Reading the interface between a minibinder and a bacterial cytochrome c

The starting design is a 68-residue minibinder that lays three helices against a bacterial cytochrome c, or possibly one domain of it.

Target sequence: MNKSAWLFAGLMAAGPALAAEVDYHTDIRPILEKHCIGCHGPSSPNYGEFMEHKDKFTKANKGPRMDGYETLIFYIAWPDTGALMRRLDDGKHTKDGKPGNMYERLGNSDEERQKNLALIKAWVGEDAWILKRKGDITKEELLKIKAKY

Starting binder: METIETIVKEVSNMTYEQKKEFLKKMKKNLLSAMKYIRTNEGEEAERENQDTFNAIAKGLGIDELMID

Computed backbone of the complex, before any changes:
């Protein structure tokens, strides 16, 4: 049965392609709710208010509101391009080798932090984990962003 | 332009109500930043961000949420 052998080989090759594509609702929202919302939730300021009163909100353990898909896109793609990646990076892509200031918030152990980071990187796009700011990022780099809803 | 394409592509399959909520929340956050953007980047940057938001709203078919 030559056709059956081809089908089994094809199915085996298709298995990795059928591995769940990371999406916001299934994979990212639980991380956001568990690790981010305490400091970035509905009681936190919008971006402009935070920037005008940084010290006040930082002392109160509040960051800018980041409690949904649209507020993640705000810090990934536009207008604050690359901010999420810069703050969550574990140091492997930073210029000074030091983790971003929010990396430690991804979990209570390095194992948990690395697991959550890998999931967020896969969500943004493995080729789109780019720490550049709006002025330095290229058209080709922006088009690699996945961030599946 | 590519920013617009990226965002419109990923949210294009949302329902009308989901797109509307997406735009309302993004608009609110952007408007909160307009004074900061003008002060630190200038009036041209402020206008460019308004134009970008309006293009996204138009691309999603929700012109009523555009910034005047």
């Amino acid at each position: 049965m030559n056709k059956s052998a081809w089908l089994f080989a094809g199915l085996m090759a298709a298995g990795p392609a059928l591995a769940a594509e990371v999406d916001y609702h299934t994979d990212i929202r639980p991380i956001l709710e568990k690790h981010c919302i305490g400091c970035h939730g509905p009681s936190s300021p919008n971006y402009g208010e935070f920037m005008e009163h940084k010290d006040k909100f930082t002392k109160a353990n509040k960051g800018p509101r980041m409690d949904g898909y649209e507020t993640l896109i705000f810090y990934i793609a536009w207008p604050d391009t690359g901010a999420l990646m810069r703050r969550l990076d574990d140091g492997k892509h930073t210029k000074d080798g030091k983790p971003g200031n929010m990396y430690e918030r991804l979990g209570n152990s390095d194992e948990e932090r690395q697991k959550n980071l890998a999931l967020i990187k896969a969500w943004v796009g493995e080729d789109a984990w780019i720490l550049k700011r709006k002025g330095d990022i290229t058209k080709e780099e922006l088009l690699k962003i996945k961030a599946k809803y | 332009m590519e920013t617009i394409e990226t965002i419109v592509k990923e949210v294009s399959n949302m329902t009308y109500e989901q797109k509307k909520e997406f735009l309302k929340k993004m608009k609110k956050n952007l408007l909160s930043a307009m004074k900061y953007i003008r002060t630190n980047e200038g009036e041209e940057a402020e206008r460019e961000n308004q134009d970008t938001f309006n293009a996204i709203a138009k691309g999603l078919g929700i012109d009523e949420l555009m910034i005047d």

Every structure and binding outcome here is a computational prediction, and none has been measured.

The binder's first helix runs along target Ile73, Trp78 and the C-terminal stretch from Lys139 onward. Its second helix covers target Tyr47 to Met51 and Tyr69 to Trp78, and its third also meets Trp78. We compare each mutant with the baseline, the best design so far. Substitutions are always in the binder, and the residues they touch are the target's.

We begin with threonine 6 to valine and asparagine 49 to proline. The threonine rests on Ile145, and the asparagine hydrogen-bonds to Trp78. If we introduce both, we see tighter predicted binding. Val6 reaches Leu143 as well as Ile145, Pro49 only grazes Trp78, and binder Glu48 gains a salt bridge to Lys134. The added packing or the bridge may outweigh the lost hydrogen bond. This becomes the baseline.

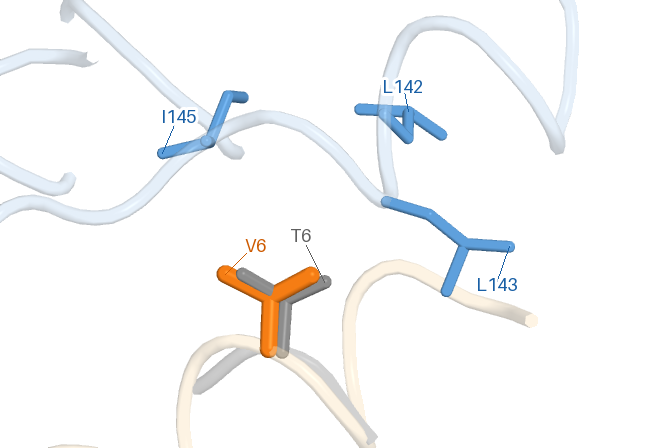
Threonine 6 to valine, with the old side chain gray, the new one orange, and target Leu142, Leu143 and Ile145 blue. In every panel, a dashed line is a polar contact in that particular model; a bond that most other predictions lack is treated as absent in the text.

Next come phenylalanine 22 to isoleucine, alanine 33 to leucine and isoleucine 56 to valine. The phenylalanine touches Tyr69 and Glu70, the alanine Tyr47, and the isoleucine Trp78. This mutant's modelled grip is looser. Leu33 adds Phe74 and Pro79, but Ile22 shifts to Tyr149 and Val56 leaves the target. The two smaller side chains probably surrender useful packing.

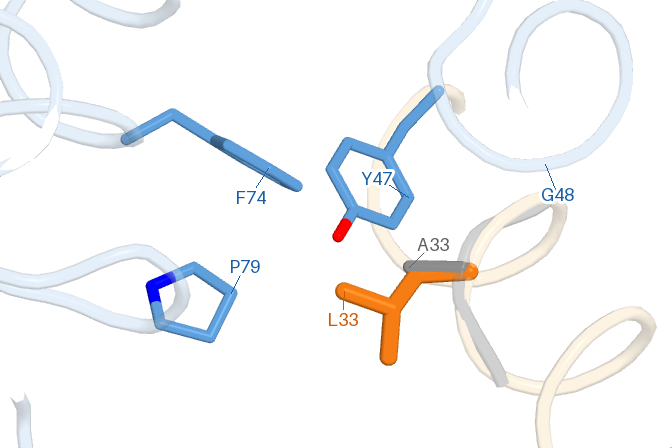
Alanine 33 to leucine, with target Tyr47, Phe74 and Pro79.

Now take valine 6 back to threonine, beside Leu143 and Ile145, and glutamate 10 to alanine, beside Lys146 and Ala147. The predicted association improves. Thr6 hydrogen-bonds to the Leu142 backbone, and the backbones of Ala10 and target Tyr149 pair. Binder Ser12 and Asn13 gain hydrogen bonds to Lys148 and Tyr149, respectively. A small residue at 10 may let the target's tail approach. We keep both substitutions.

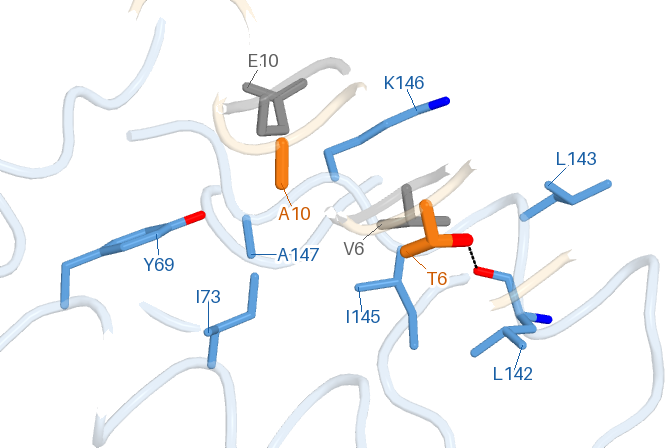
Glutamate 10 to alanine and valine 6 to threonine, with target Tyr69, Leu142, Ile145 and Lys146.

We then combine threonine 6 to leucine, methionine 26 to leucine and glycine 59 to alanine. The threonine holds Leu142 and Ile145, the methionine only brushes the target, and the glycine has no lasting contact. We see tighter computed binding. Leu6 nestles among Ala77, Leu142 and Ile145, while the other two remain peripheral. The backbone of binder Ala10 now hydrogen-bonds to Tyr69, and binder Glu48 to Trp78. Filling a hydrophobic patch is a plausible cause, though no substitution is isolated. All three enter the baseline.

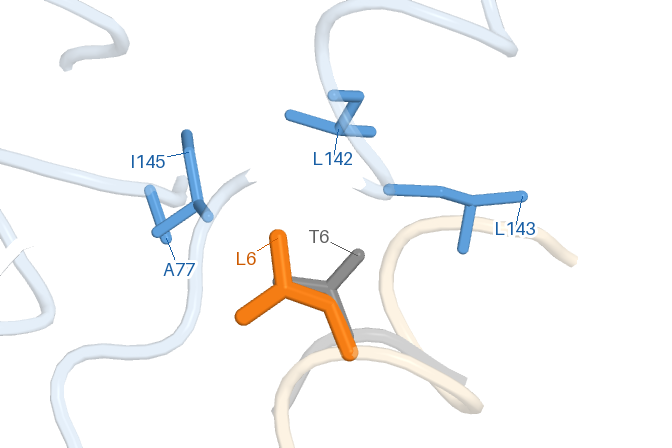
Threonine 6 to leucine, with target Ala77, Leu142 and Ile145.

Consider phenylalanine 22 to histidine with glutamate 48 to leucine. The phenyl ring covers Tyr69, Glu70 and Ile73, and the glutamate bonds to Trp78 and Lys134. The predicted grip is far looser. His22 keeps only Glu70, and Leu48 disengages. Losing hydrophobic cover and a charge pair together likely explains the drop.

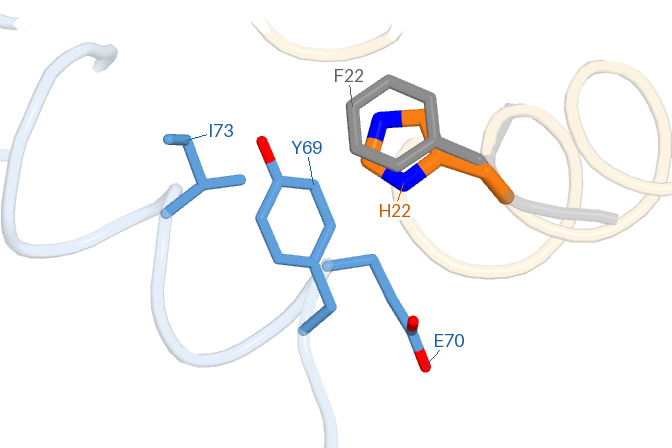
Phenylalanine 22 to histidine, with target Tyr69, Glu70 and Ile73.

Another mutant carries lysine 28 to glutamine, tyrosine 36 to valine and phenylalanine 53 to leucine. The tyrosine lies on Gly48, Met51 and Glu52, while the lysine skims Asn46 and the phenylalanine Trp78. The modelled association deteriorates. Val36 keeps the same partners, but binder Ile7 loses its packing on Trp78 and binder Glu48 its hydrogen bond there, suggesting an indirect cost.

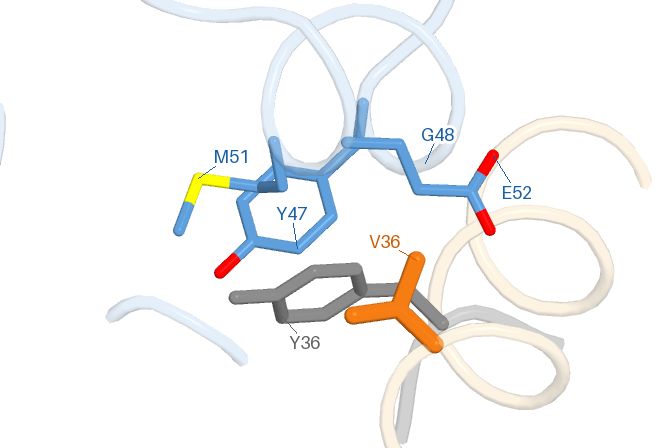
Tyrosine 36 to valine, with target Gly48, Met51 and Glu52.

Serine 12 to glutamate, lysine 25 to glutamine and proline 49 to aspartate alter residues that meet Lys148, Glu70 and, faintly, Trp78. If we introduce them, we see looser predicted binding. Glu12 and Asp49 form salt bridges to Lys148 and Lys134, yet binder Ala10 loses its bond to Tyr69, and binder Tyr36 leaves Gly48 and Glu52. The new charge pairs may not repay those losses.

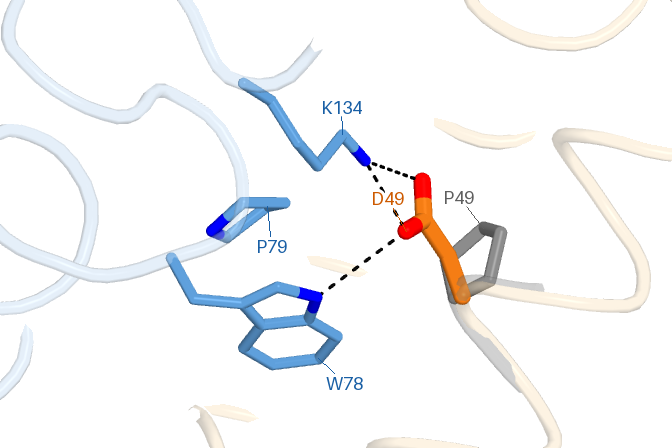
Proline 49 to aspartate, with target Trp78, Pro79 and Lys134.

Now pair leucine 30 to tyrosine with glutamate 48 to isoleucine. The leucine sits on Trp78 and Pro79, and the glutamate holds Trp78 and Lys134. The computed grip is much looser. Both replacements touch Trp78, with Tyr30 hydrogen-bonding to its backbone, but the salt bridge is gone. Nonpolar contact seems a poor replacement for the carboxylate.

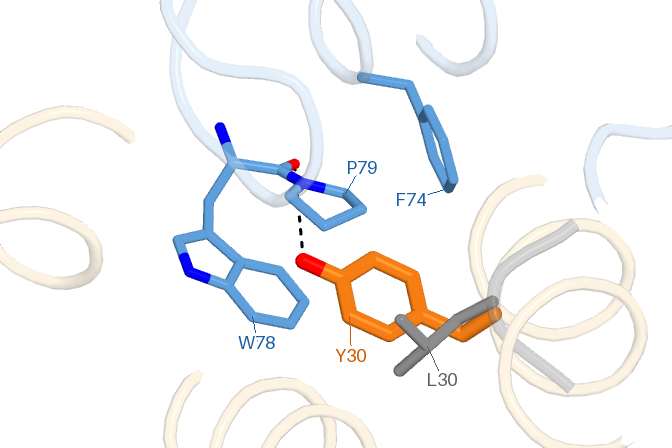
Leucine 30 to tyrosine, with target Phe74, Trp78 and Pro79.

Lysine 28 to histidine changes a residue grazing Asn46, and isoleucine 56 to methionine changes one against Trp78. With both, the predicted association seems to hold. His28 hydrogen-bonds to Asn46 and Met56 keeps Trp78, while binder Ile7 loses Ile73 and Trp78. Gains and losses may cancel, and the baseline stays.

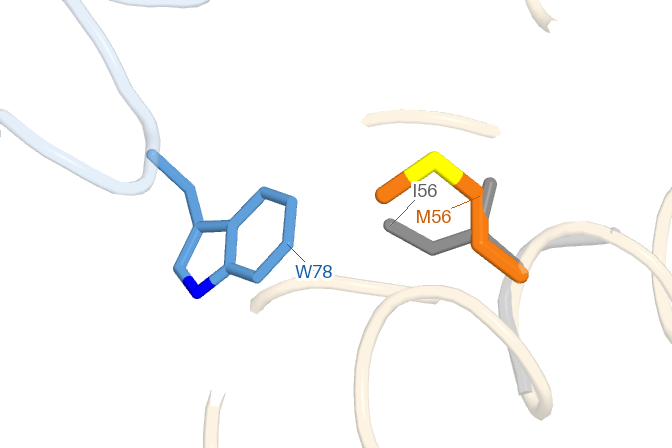
Isoleucine 56 to methionine, with target Trp78.

Take threonine 3 to lysine and glutamine 18 to phenylalanine. The threonine lies against Trp78, and the glutamine just reaches Tyr149. We see looser modelled binding. Lys3 keeps Trp78 and Phe18 settles on Tyr149, but binder Ala10 loses its backbone hydrogen bonds. The new ring may disturb the pairing with the tail.

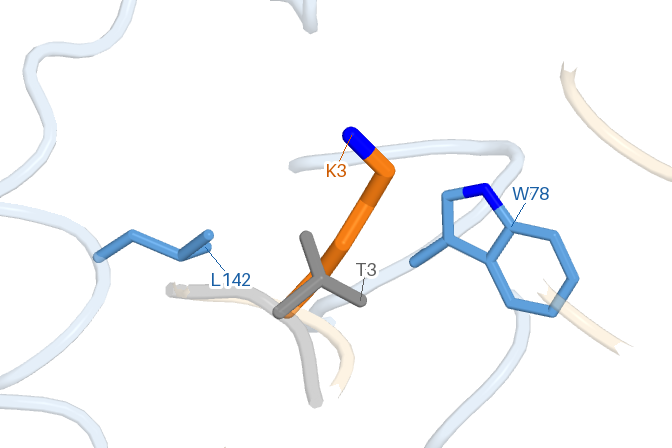
Threonine 3 to lysine, with target Trp78 and Leu142.

Phenylalanine 22 to methionine and tyrosine 36 to arginine replace the rings over Tyr69, Glu70 and Ile73, and over Gly48, Met51 and Glu52. This mutant's predicted grip is far looser. Met22 misses Ile73, and Arg36 retains only Met51. Flexible chains probably cover these surfaces less well than rings do.

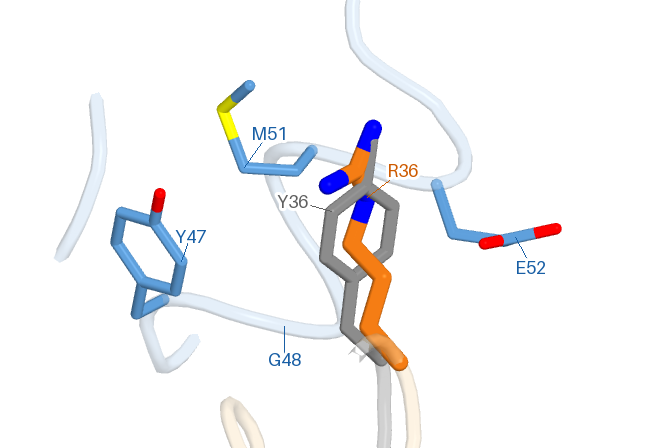
Tyrosine 36 to arginine, with target Gly48, Met51 and Glu52.

Next are serine 32 to glutamine and proline 49 to leucine. The serine hydrogen-bonds to the Gly48 backbone, and the proline hardly meets Trp78. The computed association deteriorates. Gln32 bonds to Asn46 instead, Leu49 covers Trp78 and Pro79, and binder Glu48 loses its bond to Trp78. The extra bulk may displace well-placed hydrogen bonds.

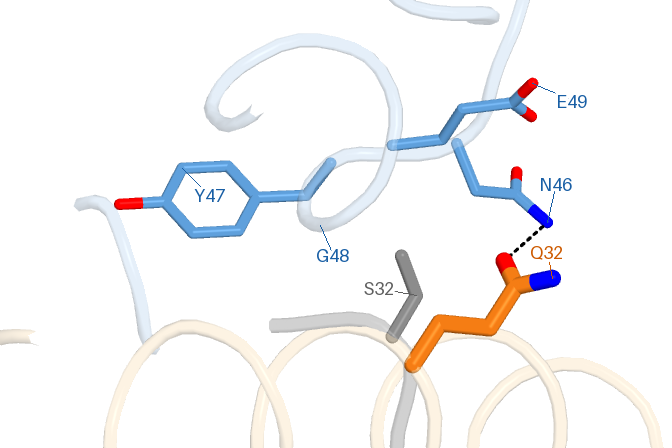
Serine 32 to glutamine, with target Asn46, Tyr47 and Gly48.

We now try methionine 14 to tryptophan, serine 32 to histidine and proline 49 to glycine. The methionine touches Tyr69 and Tyr149, the serine Gly48, and the proline, lightly, Trp78. We see far looser predicted binding. The binder cannot be placed reliably, so contacts offer no explanation.

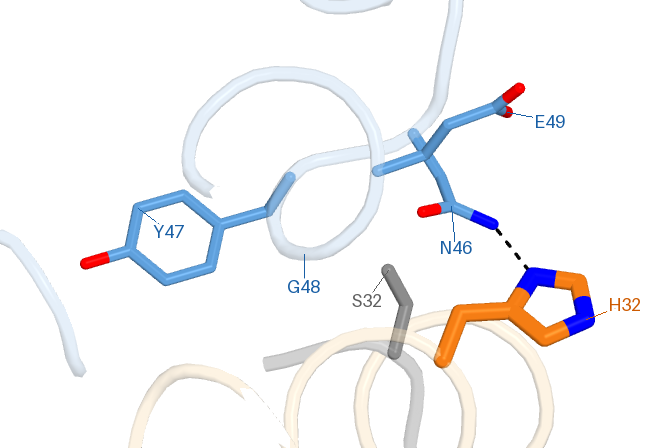
Serine 32 to histidine, with target Asn46, Tyr47 and Gly48.

Threonine 3 to methionine, at Trp78, comes with leucine 6 to tyrosine, at Ala77, Leu142 and Ile145. The modelled grip is looser. Met3 picks up Leu142, but Tyr6 loses it, and binder Glu2 and Ile7 slip off Leu143 and Ile73. Tyrosine may be too bulky to seat this helix well.

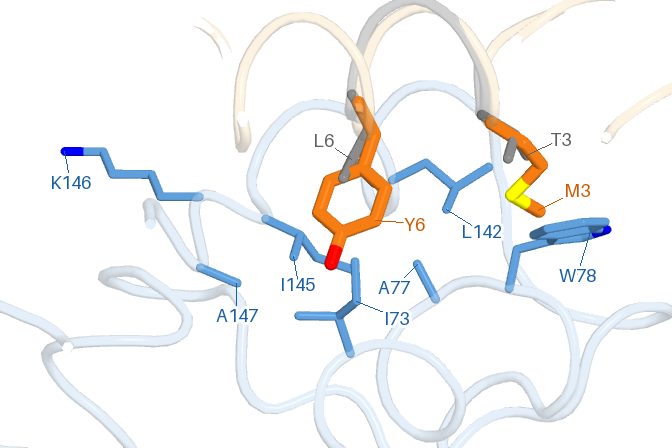
Leucine 6 to tyrosine and threonine 3 to methionine, with target Ala77, Trp78, Leu142 and Ile145.

Consider alanine 10 to valine with tyrosine 36 to arginine. The alanine's backbone bonds to Tyr69 and Tyr149, and the tyrosine spans Gly48, Met51 and Glu52. The predicted association weakens. Val10 loses the Tyr149 pairing, and Arg36 again keeps only Met51. Either loss could be responsible, despite new bonds from binder Lys9 to the target's backbone.

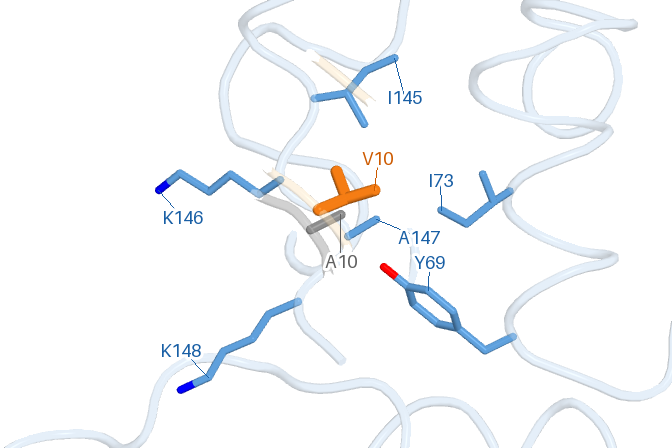
Alanine 10 to valine, with target Tyr69, Ile145 and Ala147.

Leucine 6 to threonine, in the patch around Leu142, accompanies asparagine 29 to glutamate. The asparagine hydrogen-bonds to the Tyr47 backbone and leans on Phe74. If we introduce both, we see looser computed binding. Thr6 regains its bond to Leu142 but gives up Ala77. Glu29 touches Asn46, Thr71 and Phe74 without bonding to Tyr47, perhaps because a carboxylate cannot donate a hydrogen bond.

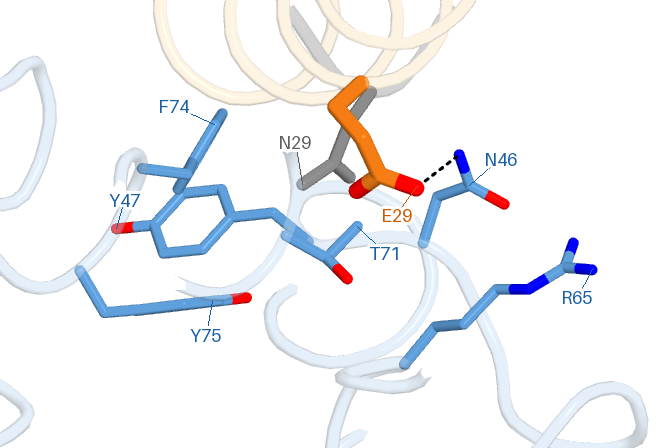
Asparagine 29 to glutamate, with target Asn46, Tyr47, Thr71 and Phe74.

Asparagine 29 to glycine and serine 32 to alanine change the residues bonded to the backbones of Tyr47 and Gly48. The predicted grip is much looser. Gly29 scarcely reaches Phe74, and Ala32 rests on Asn46. With other contacts unchanged, these polar side chains look important, although glycine may also destabilize the helix.

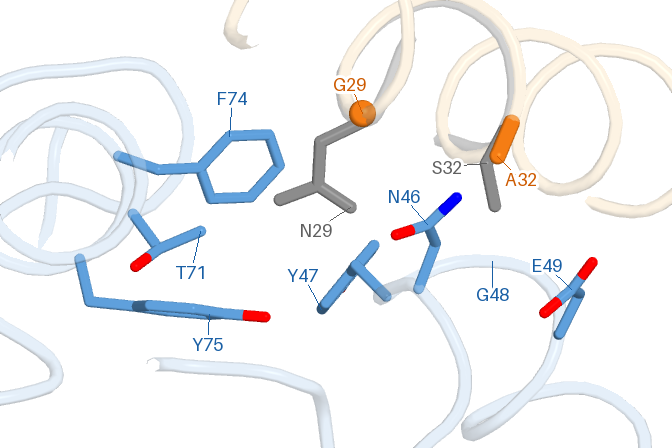
Asparagine 29 to glycine and serine 32 to alanine, with target Asn46, Tyr47, Gly48 and Phe74.

Now combine leucine 6 to tyrosine, at Ala77, Leu142 and Ile145, with asparagine 29 to leucine, at Tyr47 and Phe74. The modelled association deteriorates sharply. Tyr6 again misses Leu142, and Leu29 touches Thr71 and Phe74 but cannot hydrogen-bond to Tyr47. The two losses probably compound.

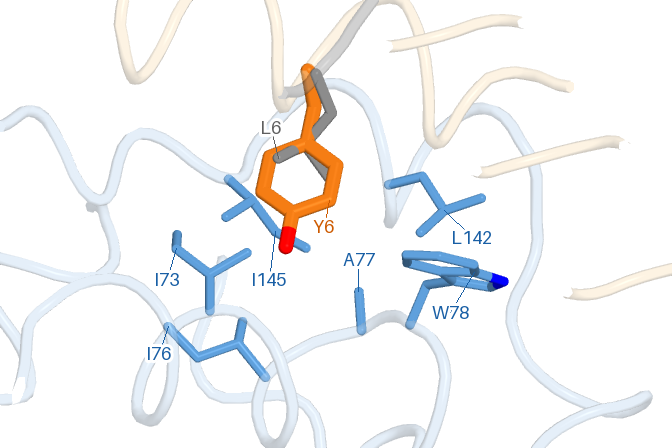
Leucine 6 to tyrosine, with target Ala77, Leu142 and Ile145.

The best design overall is therefore the fourth mutant, with a confidently modelled interface and far better predicted binding than the start. It carries threonine 6 to leucine, glutamate 10 to alanine, methionine 26 to leucine, asparagine 49 to proline and glycine 59 to alanine.

Final binder: METIELIVKAVSNMTYEQKKEFLKKLKKNLLSAMKYIRTNEGEEAEREPQDTFNAIAKALGIDELMID

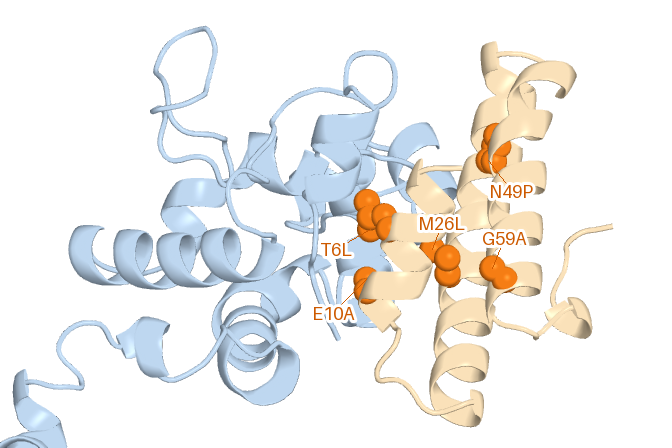
The final complex, with the target pale blue, the binder pale orange, and side chains that differ from the start as orange spheres.

What does this target want? Because the substitutions come in groups, advice on single positions remains an inference. The predictions favor a medium-sized aliphatic residue, leucine, at binder position 6 against target Ala77, Leu142 and Ile145, and a small alanine at 10, where the backbone pairs with target Tyr149. They favor aromatic rings at 22, over target Tyr69 and Ile73, and at 36, over target Met51. Binder Thr3, Ile7, Leu30, Thr52 and Ile56 give target Trp78 a largely nonpolar surround, and methionine appears tolerated at 56.

For polar anchors, the predictions favor the binder's short Asn29 and Ser32 against the target backbone at Tyr47 and Gly48, and its Glu48 against target Trp78 and Lys134, with proline alongside at 49. They disfavor nonpolar residues at 29 and 48, tyrosine at 6, added bulk at 10 or 32, and new contacts that come at the expense of these anchors.